# Mutations at the interface of a nanobody with tRNA-acetylating toxin 1

Target, tRNA-acetylating toxin 1 of Salmonella typhimurium: MGRVTAPEPLSAFHQVAEFVSGEAVLDDWLKQKGLKNQALGAARTFVVCKKDTKQVAGFYSLATGSVNHTEATGNLRRNMPDPIPVIILARLAVDLSFHGKGLGADLLHDAVLRCYRVAENIGVRAIMVHALTEEAKNFYIHHGFKSSQTQQRTLFLRLPQ

Starting nanobody (VHH): EVQLVESGGGLVQPGGSLTLSCAASGSNFIIFYDAWYRQAPGKKRELVAGIFGTKIIYYMDSVKGRFTISRDNAKNSVYLQMNSLRAEDTAVYYCAAFVIPEDGGGSLTLYWGQGTLVTVSS

Folding the sequences together gives this model.
Amino acid sequence: MGRVTAPEPLSAFHQVAEFVSGEAVLDDWLKQKGLKNQALGAARTFVVCKKDTKQVAGFYSLATGSVNHTEATGNLRRNMPDPIPVIILARLAVDLSFHGKGLGADLLHDAVLRCYRVAENIGVRAIMVHALTEEAKNFYIHHGFKSSQTQQRTLFLRLPQ
Amino acid sequence: EVQLVESGGGLVQPGGSLTLSCAASGSNFIIFYDAWYRQAPGKKRELVAGIFGTKIIYYMDSVKGRFTISRDNAKNSVYLQMNSLRAEDTAVYYCAAFVIPEDGGGSLTLYWGQGTLVTVSS
């Protein structure tokens, strides 16, 4: 809430060295790959920082992608081309010091709104996420995502038409 | 299905105030977030303010400091308090809700109210 900055694009001015989310794969990606992918246009990473600092407290990454009809639920694939255009919420993580404060939900909310704005201007059917753990899966289900029938840790949220 | 019903529009003098209300009704739904949009004649619809639960997430620059969005979760209602109104605030104001059906899951659906006219004129 008032403990973090508004979401902003990851830049070289952000301090990532002390970021610890509880999932080393996500921590390492932020520290080792985040800026490189930002510069290459391979992903768009957004961060929130501890208030009045550049120390990253949480982040998420977006990329484009597609989903084959065989991997989609009926509502997702109905009247859509194969493959189905999606935005991938590739990563979402919160520093351990900010767990239990609703920051994960705030980041997800920002991601969904940003994806909706993209979908207003280009053909995108849904947000897709791959949950690394069952705990992450439950978080996305709690926020209205639905798991794939074929890939139990792949989840979708269809965007407004 | 979700229905949004707006109220509170009207004619007001510059510098005056109005409160817009939007009540959401329906079954088997969760509101992901609420927003107010407006559309002046000949203009594109624009986002005015948005709220997630009770957390304010957005105001357009021209209304910041003058408008306040709020939400009463118990009544499934969202409000827009408009103070220090100006002629350029004249528009049809629309309530919008981004909704996830509880029984459907996996879909974010956008619902619109009918719009309520706000006229700011001497």

The site combined a target helix, bearing D106, H109, V112, L113 and Y116, with the G144 loop and the segment from L157 to P160. The nanobody's first two binding loops, CDR1 and CDR2, met the helix, while CDR3 also paired its backbone with that of target R158. Residues are numbered sequentially along each chain. All structures and effects on binding were computed, not measured, and may be mistaken.

## N28→T, G53→S, F98→L and I100→F

Binder N28 and G53 had no stable partners, F98 lay against target Y116 and P160, and I100 met target G144. Mutating all four left predicted affinity essentially unchanged. S53 hydrogen-bonded to target H109 and F100 reached H109, V112 and L157, but L98 lost P160, so gains and losses may have cancelled.

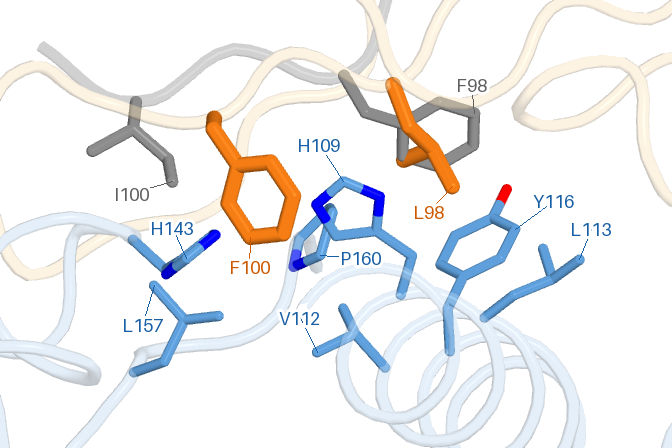
I100→F and F98→L near target H109, V112, Y116 and L157, with old side chains gray, new ones orange and target residues blue. Only one of the repeated predictions is pictured each time, with dashes for its possible hydrogen bonds; the description keeps to bonds found in a majority of the models.

## T54→A, I100→F and D103→P

Of these binder residues, only I100 had touched the target, at G144. The combination was predicted to be neutral, and the starting design remained the current lead. F100 contacted target H143, G144 and L157, and P103 met I141 and H142; this extra coverage apparently added little.

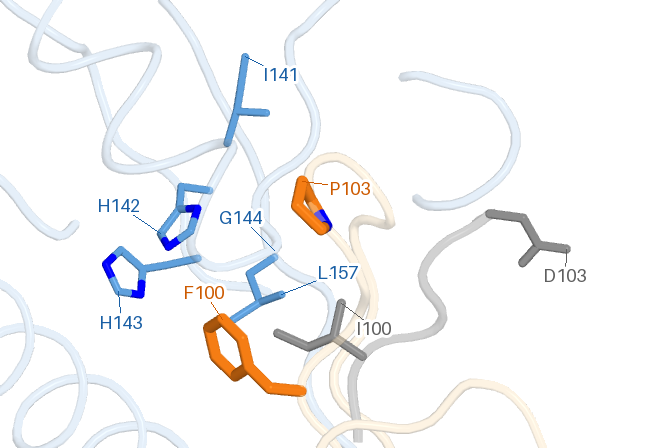
I100→F and D103→P with target I141 to G144 and L157.

## I100→H, G106→N and S107→E

Binder I100 had adjoined target G144, G106 had formed backbone hydrogen bonds with G144 and R158, and S107 had bonded to R158. Predicted affinity fell sharply. The nanobody could not be placed reliably, so disrupted backbone pairing is only a possible explanation.

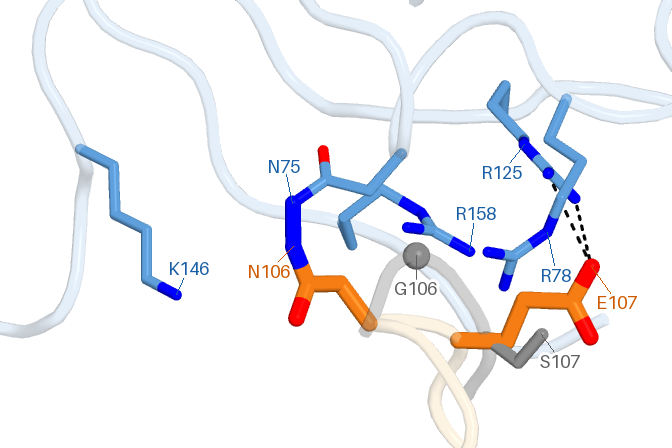
G106→N and S107→E, superposed, with target N75, K146 and R158.

## I56→W, S107→D and L110→V

Binder I56 had lacked a lasting contact, S107 had bonded to target R158, and L110 had covered target Y116 and P160. Predicted affinity rose greatly, and this variant became the current lead. In a shifted pose, W56 lay among target V4, A6, P7, V48, L103 and D106 and hydrogen-bonded to the T5 backbone. D107 formed a salt bridge with target R158, and V110 kept Y116. Filling a largely nonpolar patch and pairing charges probably both helped, although neither was tested alone.

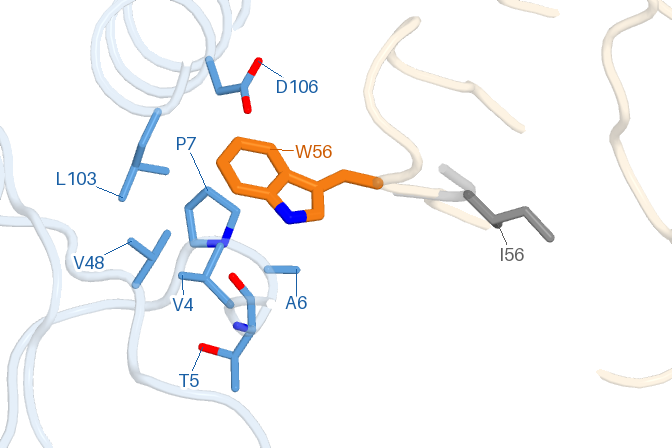
I56→W, superposed, with target V4 to P7, V48 and L103.

## F32→W

Binder F32 had rested on target H109 and V112. With tryptophan there, the design ranked lower. W32 added target L113, but binder I100 and V110 lost contacts, suggesting that the larger ring displaced CDR3.

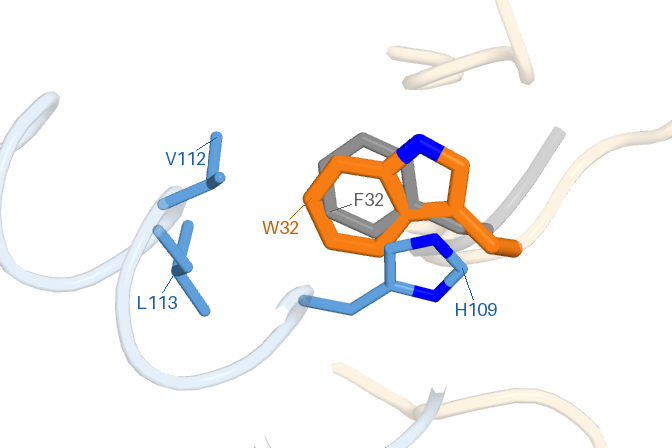
F32→W with target H109, V112 and L113.

## F52→H

Binder F52 had contacted target H109, D110 and L113. Histidine was predicted to be beneficial and was carried forward. H52 sat against target D106 and H109, where a smaller, more polar ring may have better suited the acidic surroundings.

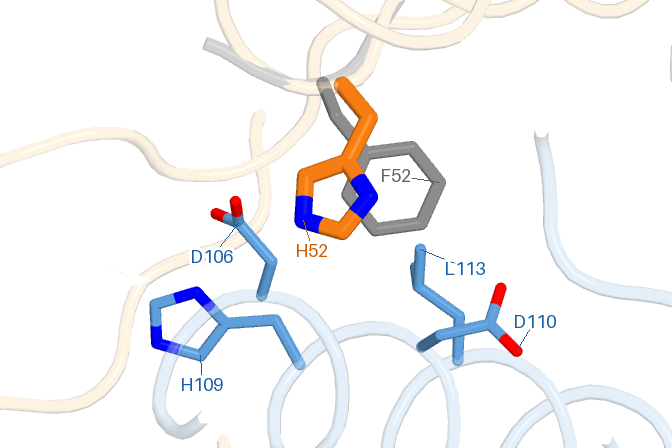
F52→H with target D106, H109, D110 and L113.

## F32→I, W56→Y and V110→I

In the current lead, F32 touched target H109 and L113, W56 filled the patch around target P7, and V110 met Y116. Replacing them decreased predicted affinity greatly. Both isoleucines made nonpolar contacts, but Y56 lacked tryptophan's hold on target T5, V48 and L103, plausibly the main cost.

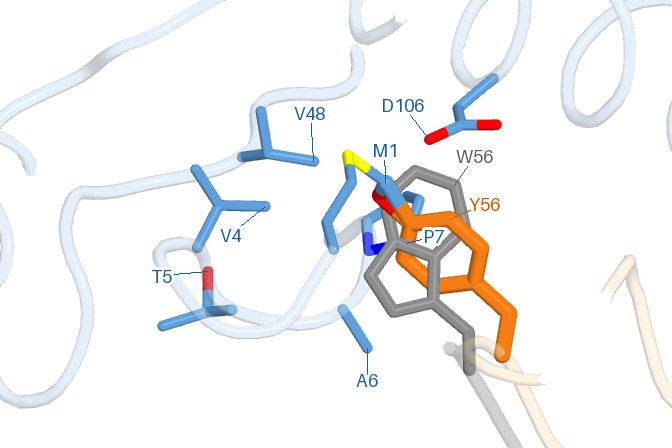
W56→Y with target T5, A6, P7 and V48.

## F29→S, H52→L and F98→L

Binder F29 had no regular partner, H52 adjoined target D106 and H109, and F98 covered target L113 and Y116. The variant ranked level with the current lead and was not kept. L52 met target H109, D110 and L113, while L98 preserved both contacts, suggesting that neither position required a ring.

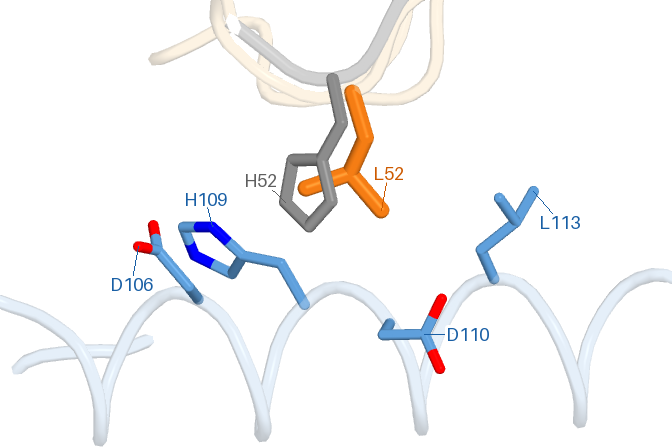
H52→L with target D106, H109, D110 and L113.

## F32→L, P101→T and D107→W

Binder F32 had met target H109 and L113, P101 had grazed G144, and D107 had paired with R158. These mutations were predicted to be strongly deleterious. L32 kept its partners and T101 stayed peripheral. W107 still touched target R158 but could not form a salt bridge, the likeliest source of the loss.

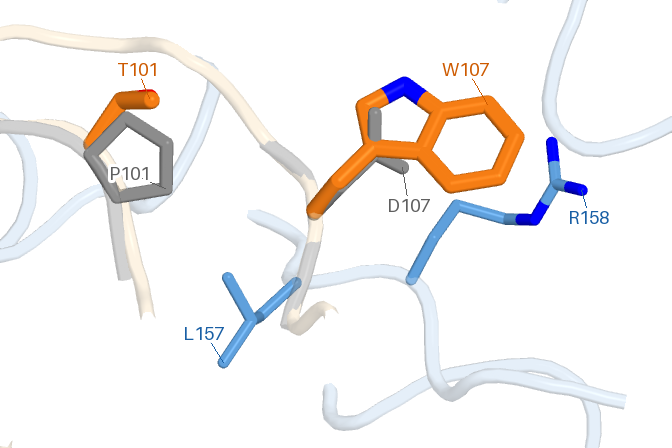
D107→W and P101→T with target L157 and R158.

## Y33→D, W56→I, I100→F and G105→D

Binder Y33 had contacted target L113, W56 the P7 patch, and I100 target V112, G144 and L157; G105 had brushed G144 and K146. The variant ranked far lower. It docked differently, with D33 at target A12 and F13, F100 and D105 around K36, and I56 unengaged. Removing two aromatic contacts may have destabilized the original pose.

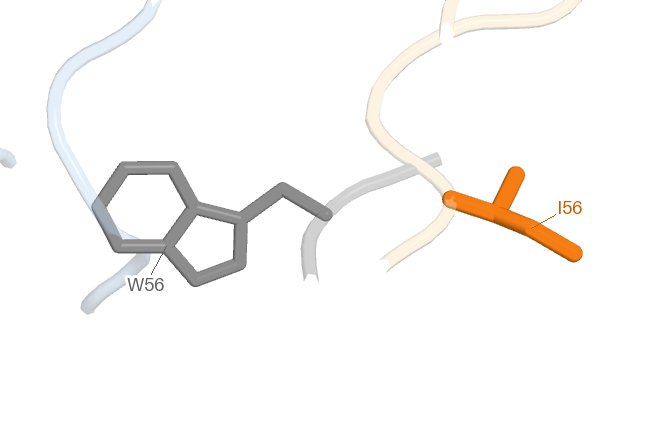
W56→I, with the earlier binder superposed on the variant.

## H52→L, F98→L and E102→P

Binder H52 had adjoined target D106 and H109, F98 had covered L113 and Y116, and E102 had skimmed H142 and G144. Predicted affinity hardly moved, and the current lead stood. L52 again met target H109, D110 and L113. Binder Y33 gained a hydrogen bond to target R117 while W56 lost its bond to T5, perhaps an even exchange.

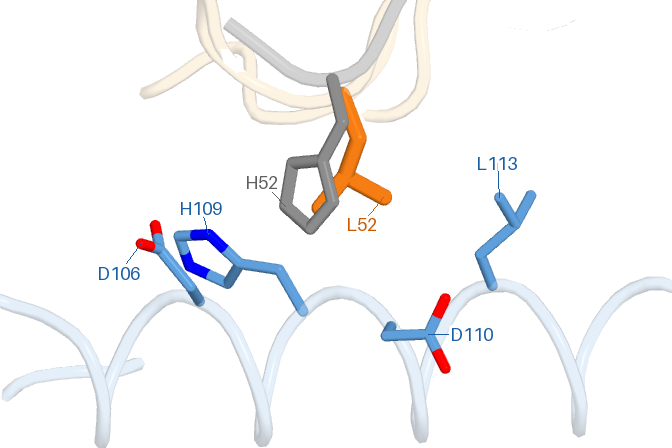
H52→L beside target D106, H109, D110 and L113.

## F32→L, H52→R, W56→I and I100→F

Binder F32 and H52 had shared target H109, W56 had occupied the P7 patch, and I100 had spanned target V112, G144 and L157. Predicted affinity fell steeply. No dependable binding mode emerged, so contacts could not explain the result, although losing W56 probably contributed.

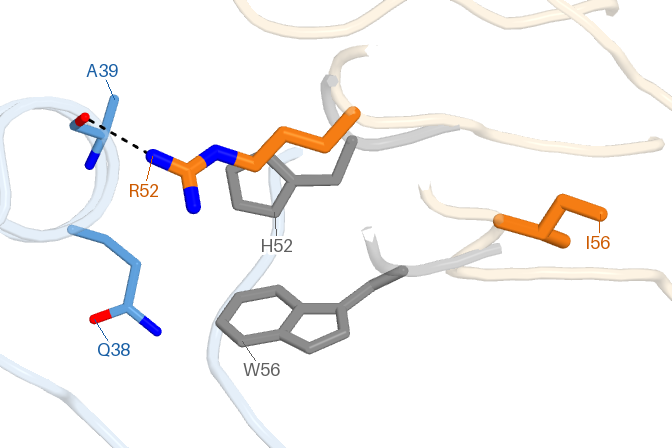
W56→I and H52→R, superposed, with target Q38 and A39.

## K55→N, I100→S and L108→W

Binder K55 had formed a salt bridge with target D106. I100 and L108 had both touched target V112 and L157, with L108 also bonding to the R158 backbone. The variant ranked much lower, and its placement was uncertain. Lost charge pairing, reduced nonpolar surface or crowding by tryptophan could each have been responsible.

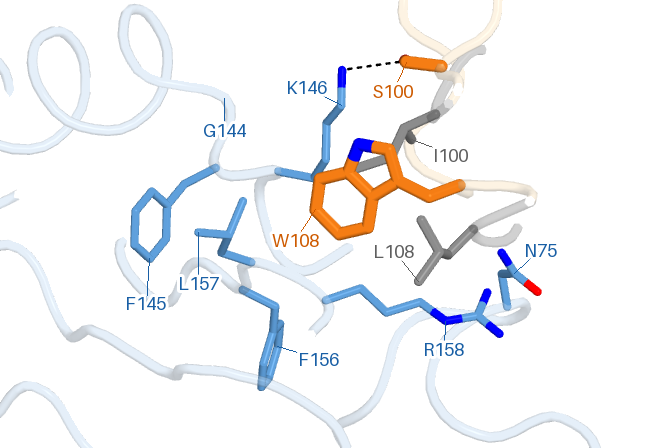
L108→W and I100→S, superposed, with target G144, L157 and R158.

## T54→A, Y58→E, F98→L and D103→P

Only F98 among these binder residues had consistently engaged the target, at L113 and Y116. Predicted affinity increased slightly, making this the current lead. E58 formed a salt bridge with target R117, A54 met D106, L98 kept its partners and P103 stayed free. Binder Y33 also bonded to R117, and H52 moved to target D110 and L113. The new charge pair may explain the gain, since the other mutations had appeared in neutral variants.

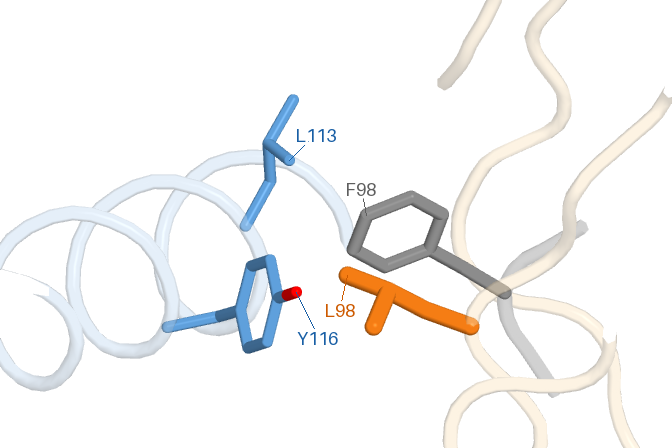
F98→L with target L113 and Y116.

## L98→W, G106→V and D107→I

Binder L98 had contacted target L113 and Y116, G106 had bonded to G144 and R158, and D107 had paired with R158. A large decrease in predicted affinity followed. W98 retained its contacts, but V106 lost the G144 bond and I107 the salt bridge, which probably loosened CDR3.

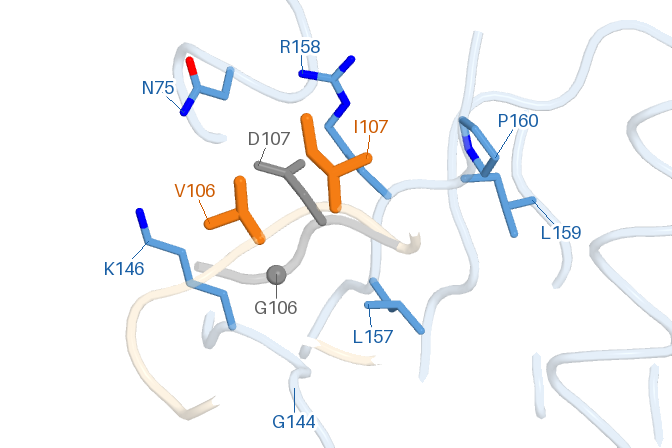
G106→V and D107→I with target G144, K146 and R158.

## H52→L, I100→F, P101→G and T109→Y

Binder H52 had hydrogen-bonded to target D110, and I100 had met G144 and L157; P101 was free and T109 grazed target P160. The set was predicted to be neutral and was not adopted. F100 spread across target H109, V112, H143 and L157, possibly offsetting the hydrogen bond that L52 could not make.

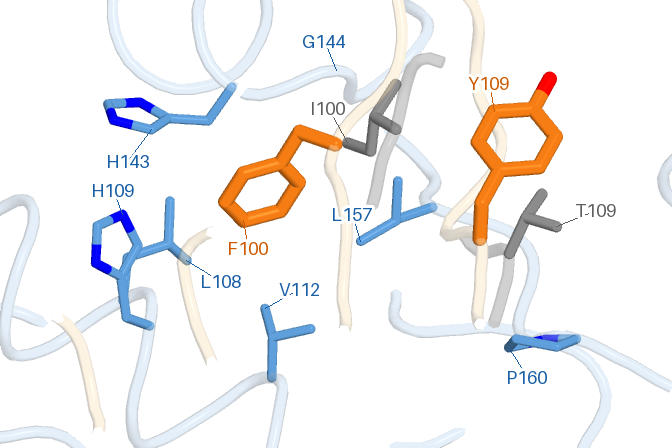
I100→F and T109→Y with target V112, H143, L157 and P160.

## H52→I, E58→Y, G106→W and L108→M

Binder H52 and E58 had engaged target D110 and R117, respectively, while G106 and L108 had paired with the R158 backbone. Predicted affinity fell far below that of the current lead. M108 kept its backbone bond, but W106 exchanged glycine's bonds for contacts with target T73, N75, K146 and R158. Y58 lost the salt bridge and I52 the hydrogen bond. Added bulk apparently could not replace these polar interactions.

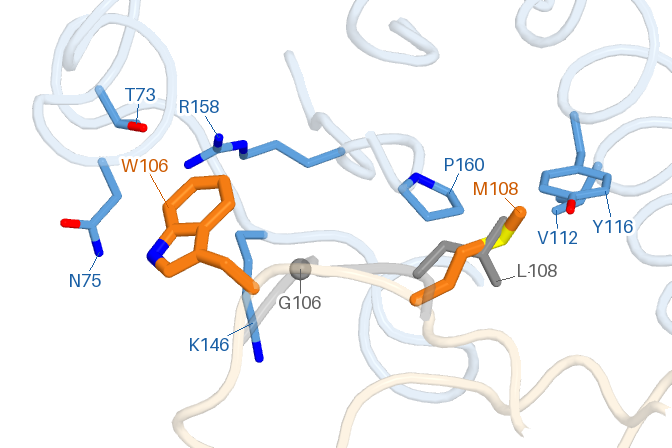
L108→M and G106→W with target N75, V112, K146 and R158.

## The final design and what the target favored

The best design carried F52→H, T54→A, I56→W, Y58→E, F98→L, D103→P, S107→D and L110→V. It ranked far higher than the start, with a confidently modelled interface.

Final sequence: EVQLVESGGGLVQPGGSLTLSCAASGSNFIIFYDAWYRQAPGKKRELVAGIHGAKWIEYMDSVKGRFTISRDNAKNSVYLQMNSLRAEDTAVYYCAALVIPEPGGGDLTVYWGQGTLVTVSS

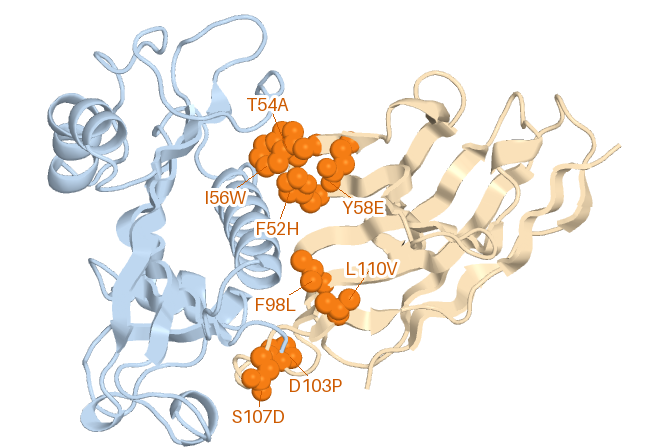
The final complex, with the target pale blue, the binder pale orange and mutated side chains as orange spheres.

The predictions favored tryptophan at binder position 56, filling the patch around target P7 and V48. In CDR3 they favored G106 and L108 for backbone pairing with target R158, and D107 for its charge. Between these anchors, binder F32, Y33, L98, I100 and V110 covered nonpolar surface around target V112, L113, Y116 and L157. Histidine was preferred to phenylalanine at binder position 52, and glutamate at 58 may have added a little opposite target R117. Leucine at 52 and phenylalanine at 98 or 100 were tolerated.

The predictions argued against enlarging binder F32 to tryptophan, replacing W56, adding a side chain at G106 or exchanging D107 for a nonpolar residue. Only the first was tested alone, but each of the others repeatedly accompanied a large fall in predicted affinity.